Antibody Fv variants against a DUF1904 domain-containing protein

The binder covers a mostly helical surface of the DUF1904 domain-containing protein, where charged and polar side chains mix with nonpolar ones. All structures and outcomes here come from computer predictions of the interface, not from measurements.

Target sequence: MPFIRFKGFTGPQLEEVVPRITEQFALITNIPRERMKAERHDVQALTPSPASVEILMFQRDQEIHNRIASSMQAILEEADLPDVHIFFNILSPALYYKQGKPLTDYRLD

Starting Fv: VH: EVQLVQSGAEVKKPGSSVKVSCKASGYSFNFKFMHWVRQAPGQGLEWIGEILTSHGIAKYNQKFKDRATLTVDKSTSTAYMELSSLRSEDTAVYYCARLPFFLRSAGKHVWGQGTLVTVSS VL: DIQMTQSPSSVSASVGDRVTITCKASQSISKALAWYQQKPGKSPKLLIYKTGNLASGVPSRFSDSGSGTDFTLTISSLQPEDFATYFCQQYDLLPYTFGGGTKVEIK

Modelled complex:
């Protein structure tokens, strides 16, 4: 389910970091890597804005979110991209639909 | 000036444990991956695992997951690798390393000098 | 795990010779391959990474090629300081894995 939306990055930057980011994300969450939906969003900043990573997922323990953000920060710093803002948009399983059904109709751990 | 300085050689008996230290200097220690790799005499290199210094999150090679423990002490910029239940085949040189492979970070690639651990009766 | 098969295990060569070392990955690793030089009693030294990218201070006589599963390190004209053991390493997927090494010796 997770969507990982990169704003303010170039294609070459993401080709370098996304494989490592998704690997760490999968390790931390125990979500299969193939369920990660990494996307580059082209944005036109209207005011000065840092690059950002928006993560759409269901609520987990705070420590899981901390580990995701920490591993992502480390990978971005290794790629010399240290000024990136990382934030979560928490979704509800009751409002996430697949094939017309909310995920509360499916067991999800 | 980036350096990884490891603790000295050790001689251990089978069944005991060893803890190798790796003190980092010349770069910001937090939010970095530290890798551990070993090399048995006359053999190739073998990746043991990595640890994320910010939260101490470690991933291990499956071969070592039950015996290896990676930790960090951010206050001293030091990483540690502990290997338990030692056997004679654990005789090797143990390295800590920074292994960044991104195009802009290849100059940050650095290995410690190695720590010989000898396991003998 | 991705197995890295390196050949030959040793090469006997003279100064000025062209030396070629190969590594084969058990699955595609794209260009996520590094080459190391190691001299006795020393830690490995990075030579090349991401196919074609020489590490700082590495002489231009070292080059590599390949993508996917088949990779080659070439030393175009062997120098006395090049007698060492060479390793490939994939970094596409954890655990990182290394080739078995190629010892380049004086003929």
């Amino acid at each position: 389910m997770p969507f990982i939306r990169f704003k303010g990055f170039t294609g070459p930057q993401l080709e370098e970091v996304v494989p490592r980011i998704t690997e760490q994300f999968a390790l931390i969450t125990n979500i299969p890597r193939e369920r990660m939906k990494a996307e580059r969003h082209d944005v036109q900043a209207l005011t000065p804005s840092p690059a950002s990573v928006e993560i759409l997922m269901f609520q987990r323990d705070q420590e899981i979110h901390n580990r995701i953000a920490s591993s992502m920060q480390a990978i971005l710093e290794e790629a010399d991209l240290p000024d990136v803002h990382i934030f979560f948009n928490i979704l509800s399983p009751a409002l996430y639909y697949k094939q017309g059904k909310p995920l509360t109709d499916y067991r999800l751990d | 000036e980036v350096q990884l300085v490891q603790s000295g050689a050790e001689v251990k008996k089978p069944g005991s444990s060893v803890k190798v230290s790796c003190k980092a200097s010349g770069y910001s220690f937090n939010f970095k991956f530290m890798h551990w790799v070993r090399q048995a005499p006359g053999q190739g290199l073998e990746w043991i695992g990595e640890i994320l210094t910010s939260h101490g999150i470690a991933k291990y090679n499956q071969k070592f997951k039950d015996r290896a423990t990676l930790t960090v002490d951010k206050s001293t910029s030091t990483a540690y690798m502990e290997l338990s239940s030692l056997r004679s085949e654990d005789t090797a040189v143990y390295y800590c390393a920074r292994l960044p492979f991104f195009l802009r970070s290849a100059g940050k690639h650095v290995w410690g000098q190695g720590t010989l651990v000898t396991v003998s009766s | 795990d991705i197995q890295m098969t390196q050949s030959p295990s040793s090469v006997s060569a003279s100064v000025g010779d062209r030396v070629t070392i190969t590594c084969k990955a058990s699955q595609s690793i794209s260009k996520a391959l590094a080459w190391y030089q190691q001299k006795p009693g020393k830690s490995p030294k990075l030579l090349i990474y991401k196919t074609g990218n020489l590490a700082s201070g590495v002489p231009s006589r070292f080059s590599d090629s390949g993508s996917g599963t088949d990779f080659t390190l070439t030393i175009s004209s062997l120098q006395p300081e090049d007698f060492a053991t060479y390793f490939c390493q994939q970094y596409d997927l954890l655990p990182y894995t290394f080739g078995g090494g190629t010892k380049v010796e004086i003929k």

Binder residues carry HC for heavy chain or LC for light chain, and unprefixed residues are the target's. Numbering is sequential along each chain. Every step is compared with the baseline, the best design so far.

Does HC E50D/H55Y improve binding over the starting design? No, predicted binding is on a par, and the baseline stays. HC D50 loses glutamate's salt bridge to R20 and hydrogen bond to Q24. HC Y55 gives up a hydrogen bond to S70 but packs against both S70 and N66. New contacts with R20 from HC F102 and LC Y91 may offset the losses.

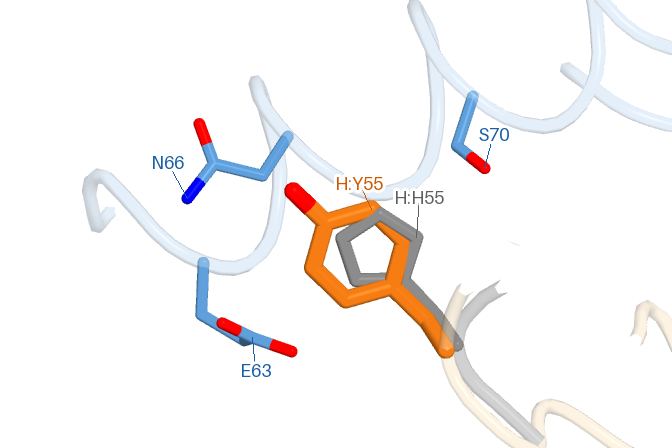
HC H55Y, with the old side chain gray, the new one orange, and target residues E63, N66 and S70 blue. Dashes in these pictures mark polar contacts in a single prediction; the text goes by what most predictions agree on, which may be fewer bonds.

Is the HC R104P variant a weaker or stronger partner? Far weaker, the prediction suggests, so it is dropped. The arginine in CDR-H3 rests against D80, whereas the proline variant cannot be placed reliably. Proline may restrict the loop's backbone unfavorably.

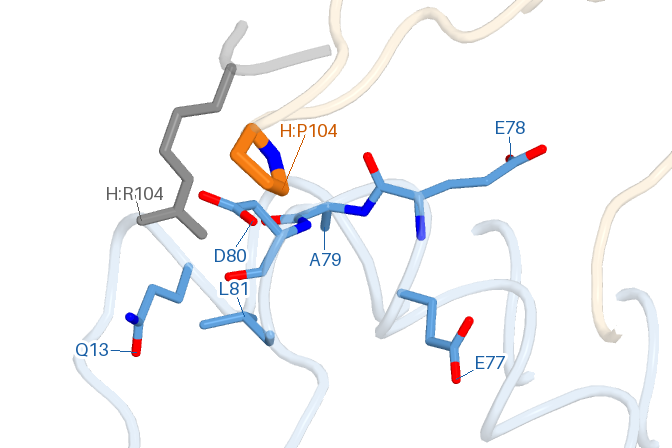
HC R104P laid onto the baseline pose, near E78, A79 and D80.

What's the binding verdict on LC L94P/Y96W? Favorable: stronger predicted binding, and both replacements enter the baseline. LC P94 lies against E23 as leucine did. LC Y96 only grazed R20, and the tryptophan has no consistent partner in this model, so the contacts leave the gain unexplained.

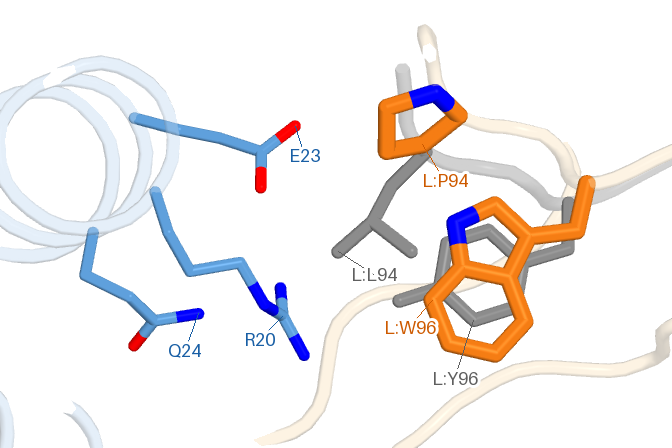
LC L94P/Y96W with R20, E23 and Q24.

Could HC E50R/F102Y give the binder a tighter hold? No, the modelled hold is far looser, with no dependable pose, and neither replacement is kept. In the baseline, HC E50 pairs with R20, while HC F102 nestles among E16, V17, I75, E78 and A79. An arginine facing R20 could repel it, although this step cannot separate the two replacements.

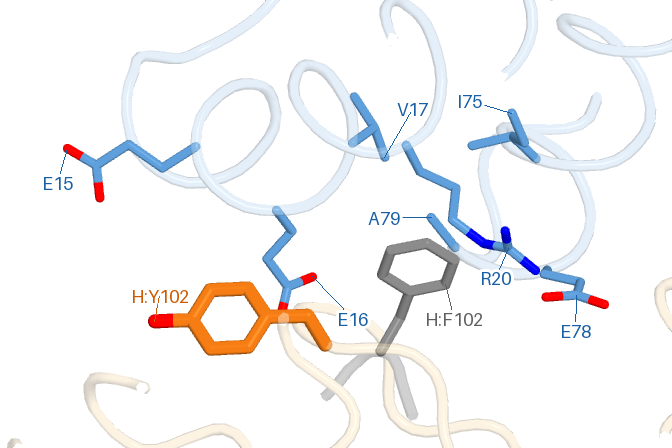
HC F102Y laid onto the baseline pose, among E16, V17, R20 and I75.

Does HC F102Y alone give better affinity than the baseline has? No, predicted affinity is about equal, and phenylalanine stays. Tyrosine keeps the ring's contacts except I75, and HC I57 picks up I28. This tolerance points to HC E50R as the likely trouble in the previous step.

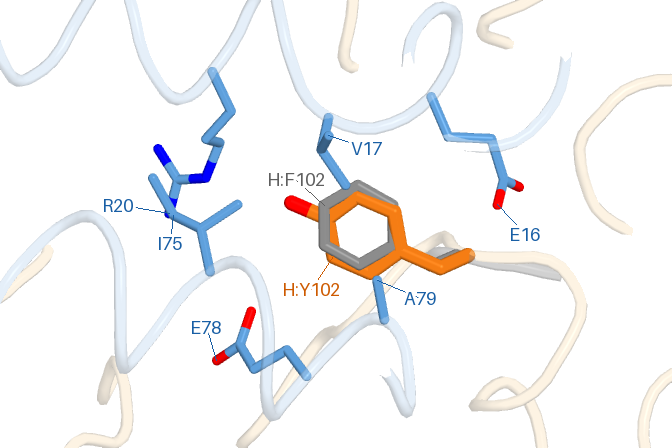
HC F102Y with E16, V17, I75, E78 and A79.

Compared with the baseline, does HC P100L improve binding? Yes, computed binding improves, and the replacement is carried forward. Proline hardly reached E78, whereas leucine packs against it, probably covering the nonpolar stem of that side chain. HC F33 also gains contact with E78, though HC R98 loses its salt bridge there.

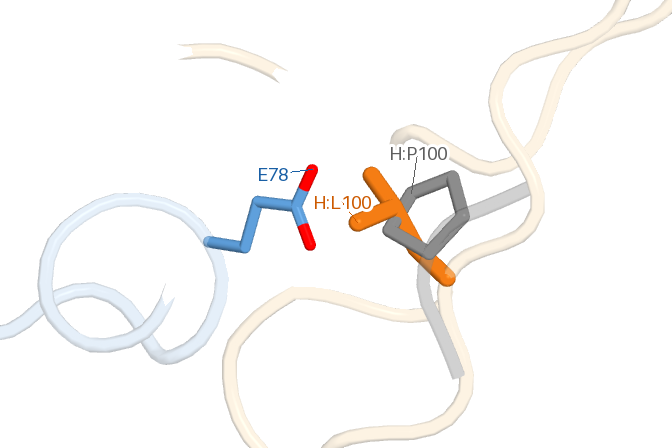
HC P100L beside E78.

Is the HC F102L/LC W96Y variant a weaker or stronger partner? Much weaker, by prediction, and the baseline stands. HC L102 no longer reaches V17, and LC Y96 merely brushes R20 and E23, whereas the baseline's tryptophan now packs against R20. HC F33 also loses E78, and HC E50 its hydrogen bond to Q24. Both smaller side chains may fill the interface less well, but their shares of the loss are unknown.

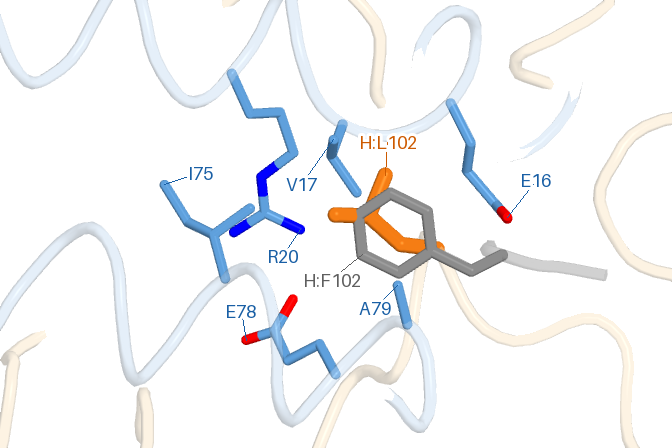
HC F102L with E16, V17, E78 and A79.

What's the verdict on HC H55L/S105H? Unfavorable: weaker predicted binding, so the pair is set aside. HC L55 touches R67 and S70 but lacks histidine's hydrogen bond to S70. HC H105 trades serine's hydrogen bond to the E78 backbone for packing against A79 and D80. The salt bridge from LC K50 to E16 also disappears, and the new packing seems not to repay these polar losses.

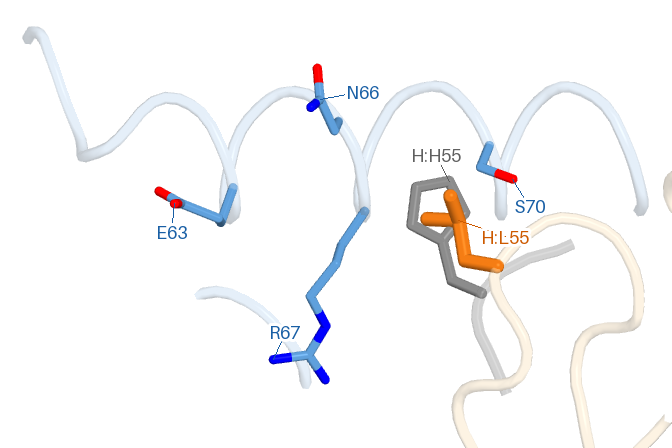
HC H55L with N66, R67 and S70.

Could HC L52S tighten the hold on the target? No, a looser hold is expected, and leucine remains. It sits against S70 and S71, while serine makes no lasting contact. Nearby HC S54 and HC H55 lose their hydrogen bonds to S70, suggesting that leucine's bulk helps seat CDR-H2 on the helix.

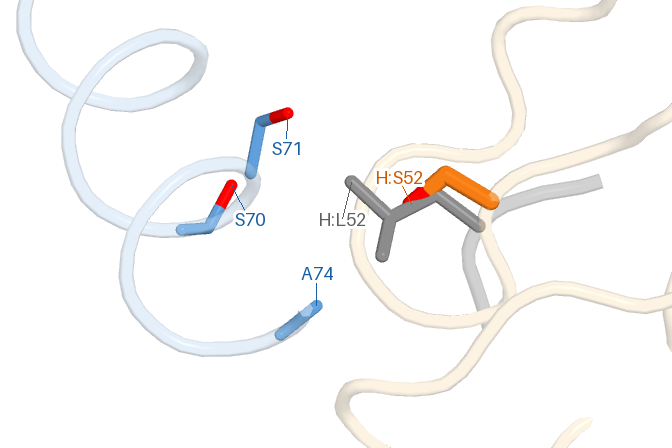
HC L52S with S70, S71 and A74.

Does LC P94L give better affinity than the baseline has? Yes, better predicted affinity, so the starting leucine returns to the baseline. Both residues lie against E23, but leucine adds a backbone hydrogen bond to it, plausibly through the amide hydrogen that proline lacks. This suggests that LC Y96W supplied the gain in the earlier pair.

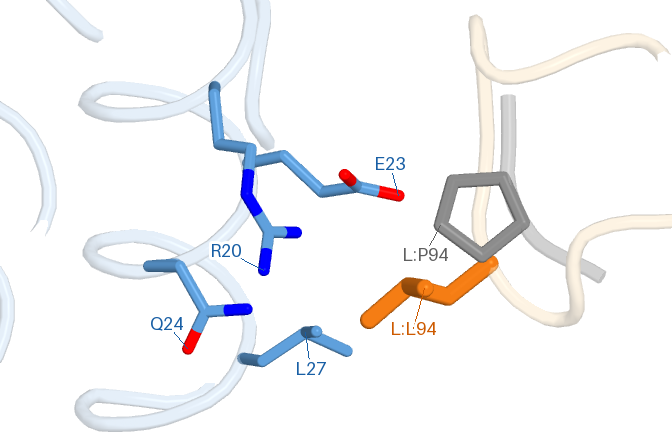
LC P94L with R20, E23, Q24 and L27.

Does the HC F102S version bind better than the baseline? No, predicted binding declines sharply, and it is discarded. Phenylalanine spans E16, V17, E78 and A79, while the serine variant finds no reliable placement. A small polar side chain probably cannot bridge these two helices as an aromatic ring does.

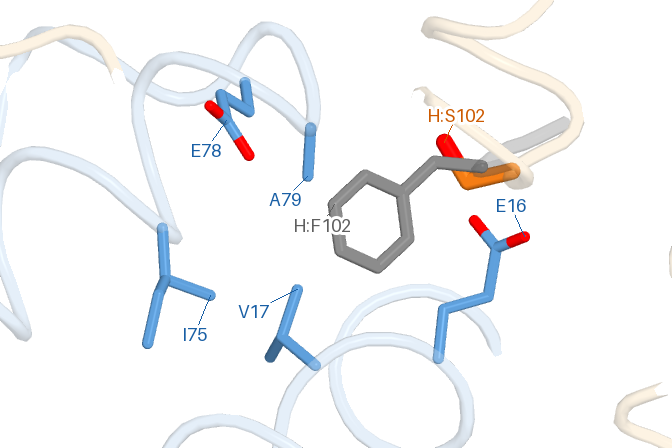
HC F102S laid onto the baseline pose, among E16, V17, I75, E78 and A79.

Is LC D92P a weaker or stronger partner for the target? Far weaker in the model, so aspartate stays. It only skims E23 and R33, and proline only skims P19. However, LC L94 loses its backbone hydrogen bond to E23 and LC W96 loses its packing against R20, which suggests that proline distorts CDR-L3.

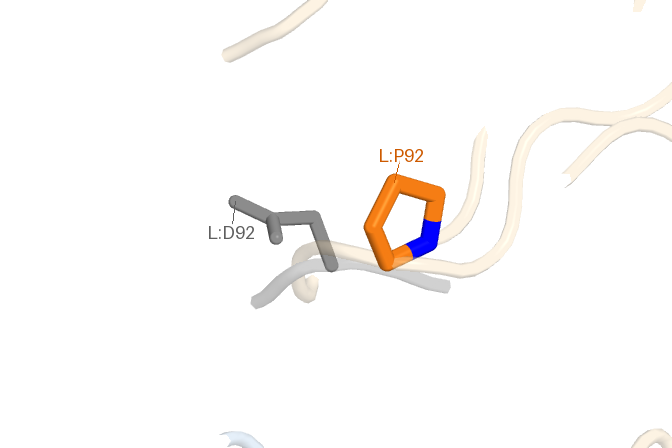
LC D92P, with no target residue near enough to be drawn.

What's the binding verdict on LC D92S/W96S? Unfavorable: much weaker computed binding, and neither replacement is adopted. LC S92 makes the same glancing contacts as aspartate, while LC S96 gives up tryptophan's packing against R20. Losing a broad ring beside that arginine is the likelier cause, though it is not tested alone.

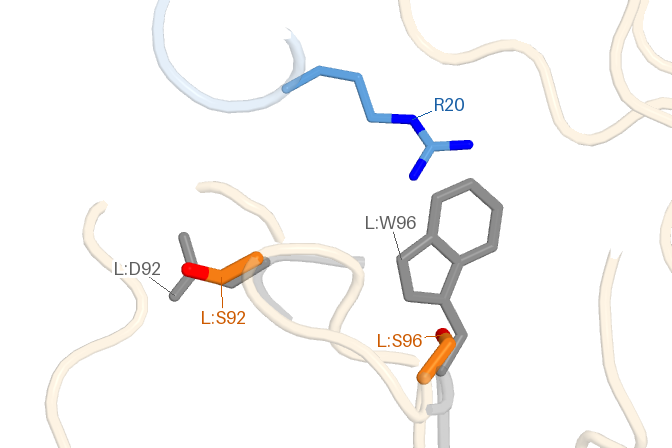
LC D92S/W96S with R20.

Could HC R104A give the binder a tighter hold? Yes, a tighter hold is predicted, and this becomes the baseline. Arginine's packing, salt bridge and hydrogen bond with D80 all go, and alanine settles against A79. HC F102 regains I75 and HC S105 packs against E78, although HC F33 loses E78. The small side chain may let CDR-H3 sit closer without proline's constraint.

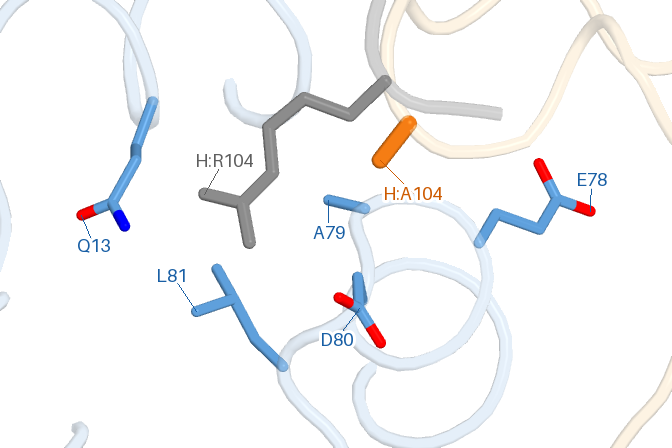
HC R104A with E78, A79 and D80.

Does HC L52V offer better affinity than the baseline? No, predicted affinity is poorer, and leucine is retained. Valine only grazes S71 and A74, where leucine packed against S70 and S71. HC A104 and HC S105 also lose their packing. Nonpolar character alone seems insufficient here without leucine's reach.

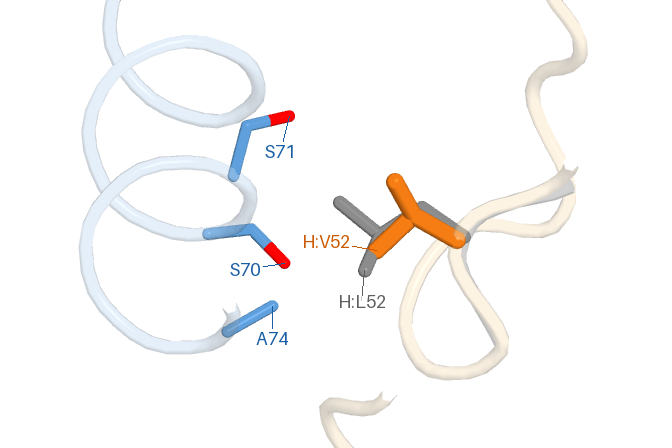
HC L52V with S70, S71 and A74.

The best design overall carries HC P100L/R104A and LC Y96W. It is predicted to bind far better than the start, and its interface is modelled with confidence.

Its sequence: VH: EVQLVQSGAEVKKPGSSVKVSCKASGYSFNFKFMHWVRQAPGQGLEWIGEILTSHGIAKYNQKFKDRATLTVDKSTSTAYMELSSLRSEDTAVYYCARLLFFLASAGKHVWGQGTLVTVSS VL: DIQMTQSPSSVSASVGDRVTITCKASQSISKALAWYQQKPGKSPKLLIYKTGNLASGVPSRFSDSGSGTDFTLTISSLQPEDFATYFCQQYDLLPWTFGGGTKVEIK

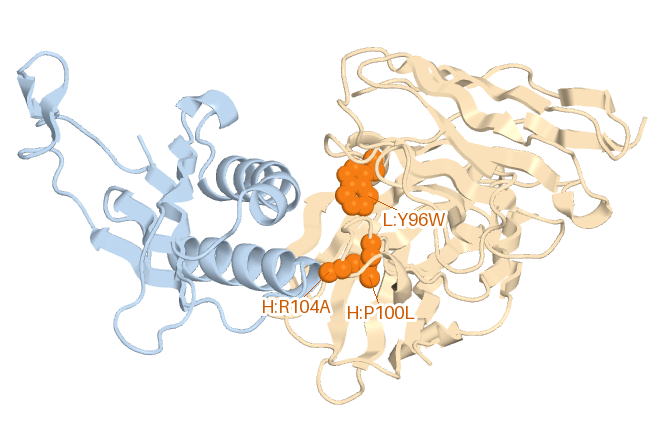
The whole final complex, with the target pale blue, the binder pale orange, and side chains that differ from the start as orange spheres.

What does this target want from a binder? The predictions favor an aromatic ring at HC 102 spanning V17, I75 and A79, leucine at HC 100 against E78, and a small alanine at HC 104. They also favor leucine at HC 52 beside S70 and S71, tryptophan at LC 96 against R20, and leucine at LC 94 with its backbone bonded to E23. Around these, the preferred design keeps HC F31 and HC F33 on the helical surface, hydrogen bonds from HC S54 and HC S105, and salt bridges from HC E50 to R20, HC K32 to E77 and LC K50 to E16.

The predictions disfavor proline at HC 104 or LC 92, serine at HC 102, and shorter side chains at HC 52. On the less direct evidence of paired replacements, they also argue against a positive charge at HC 50 and smaller residues at LC 96.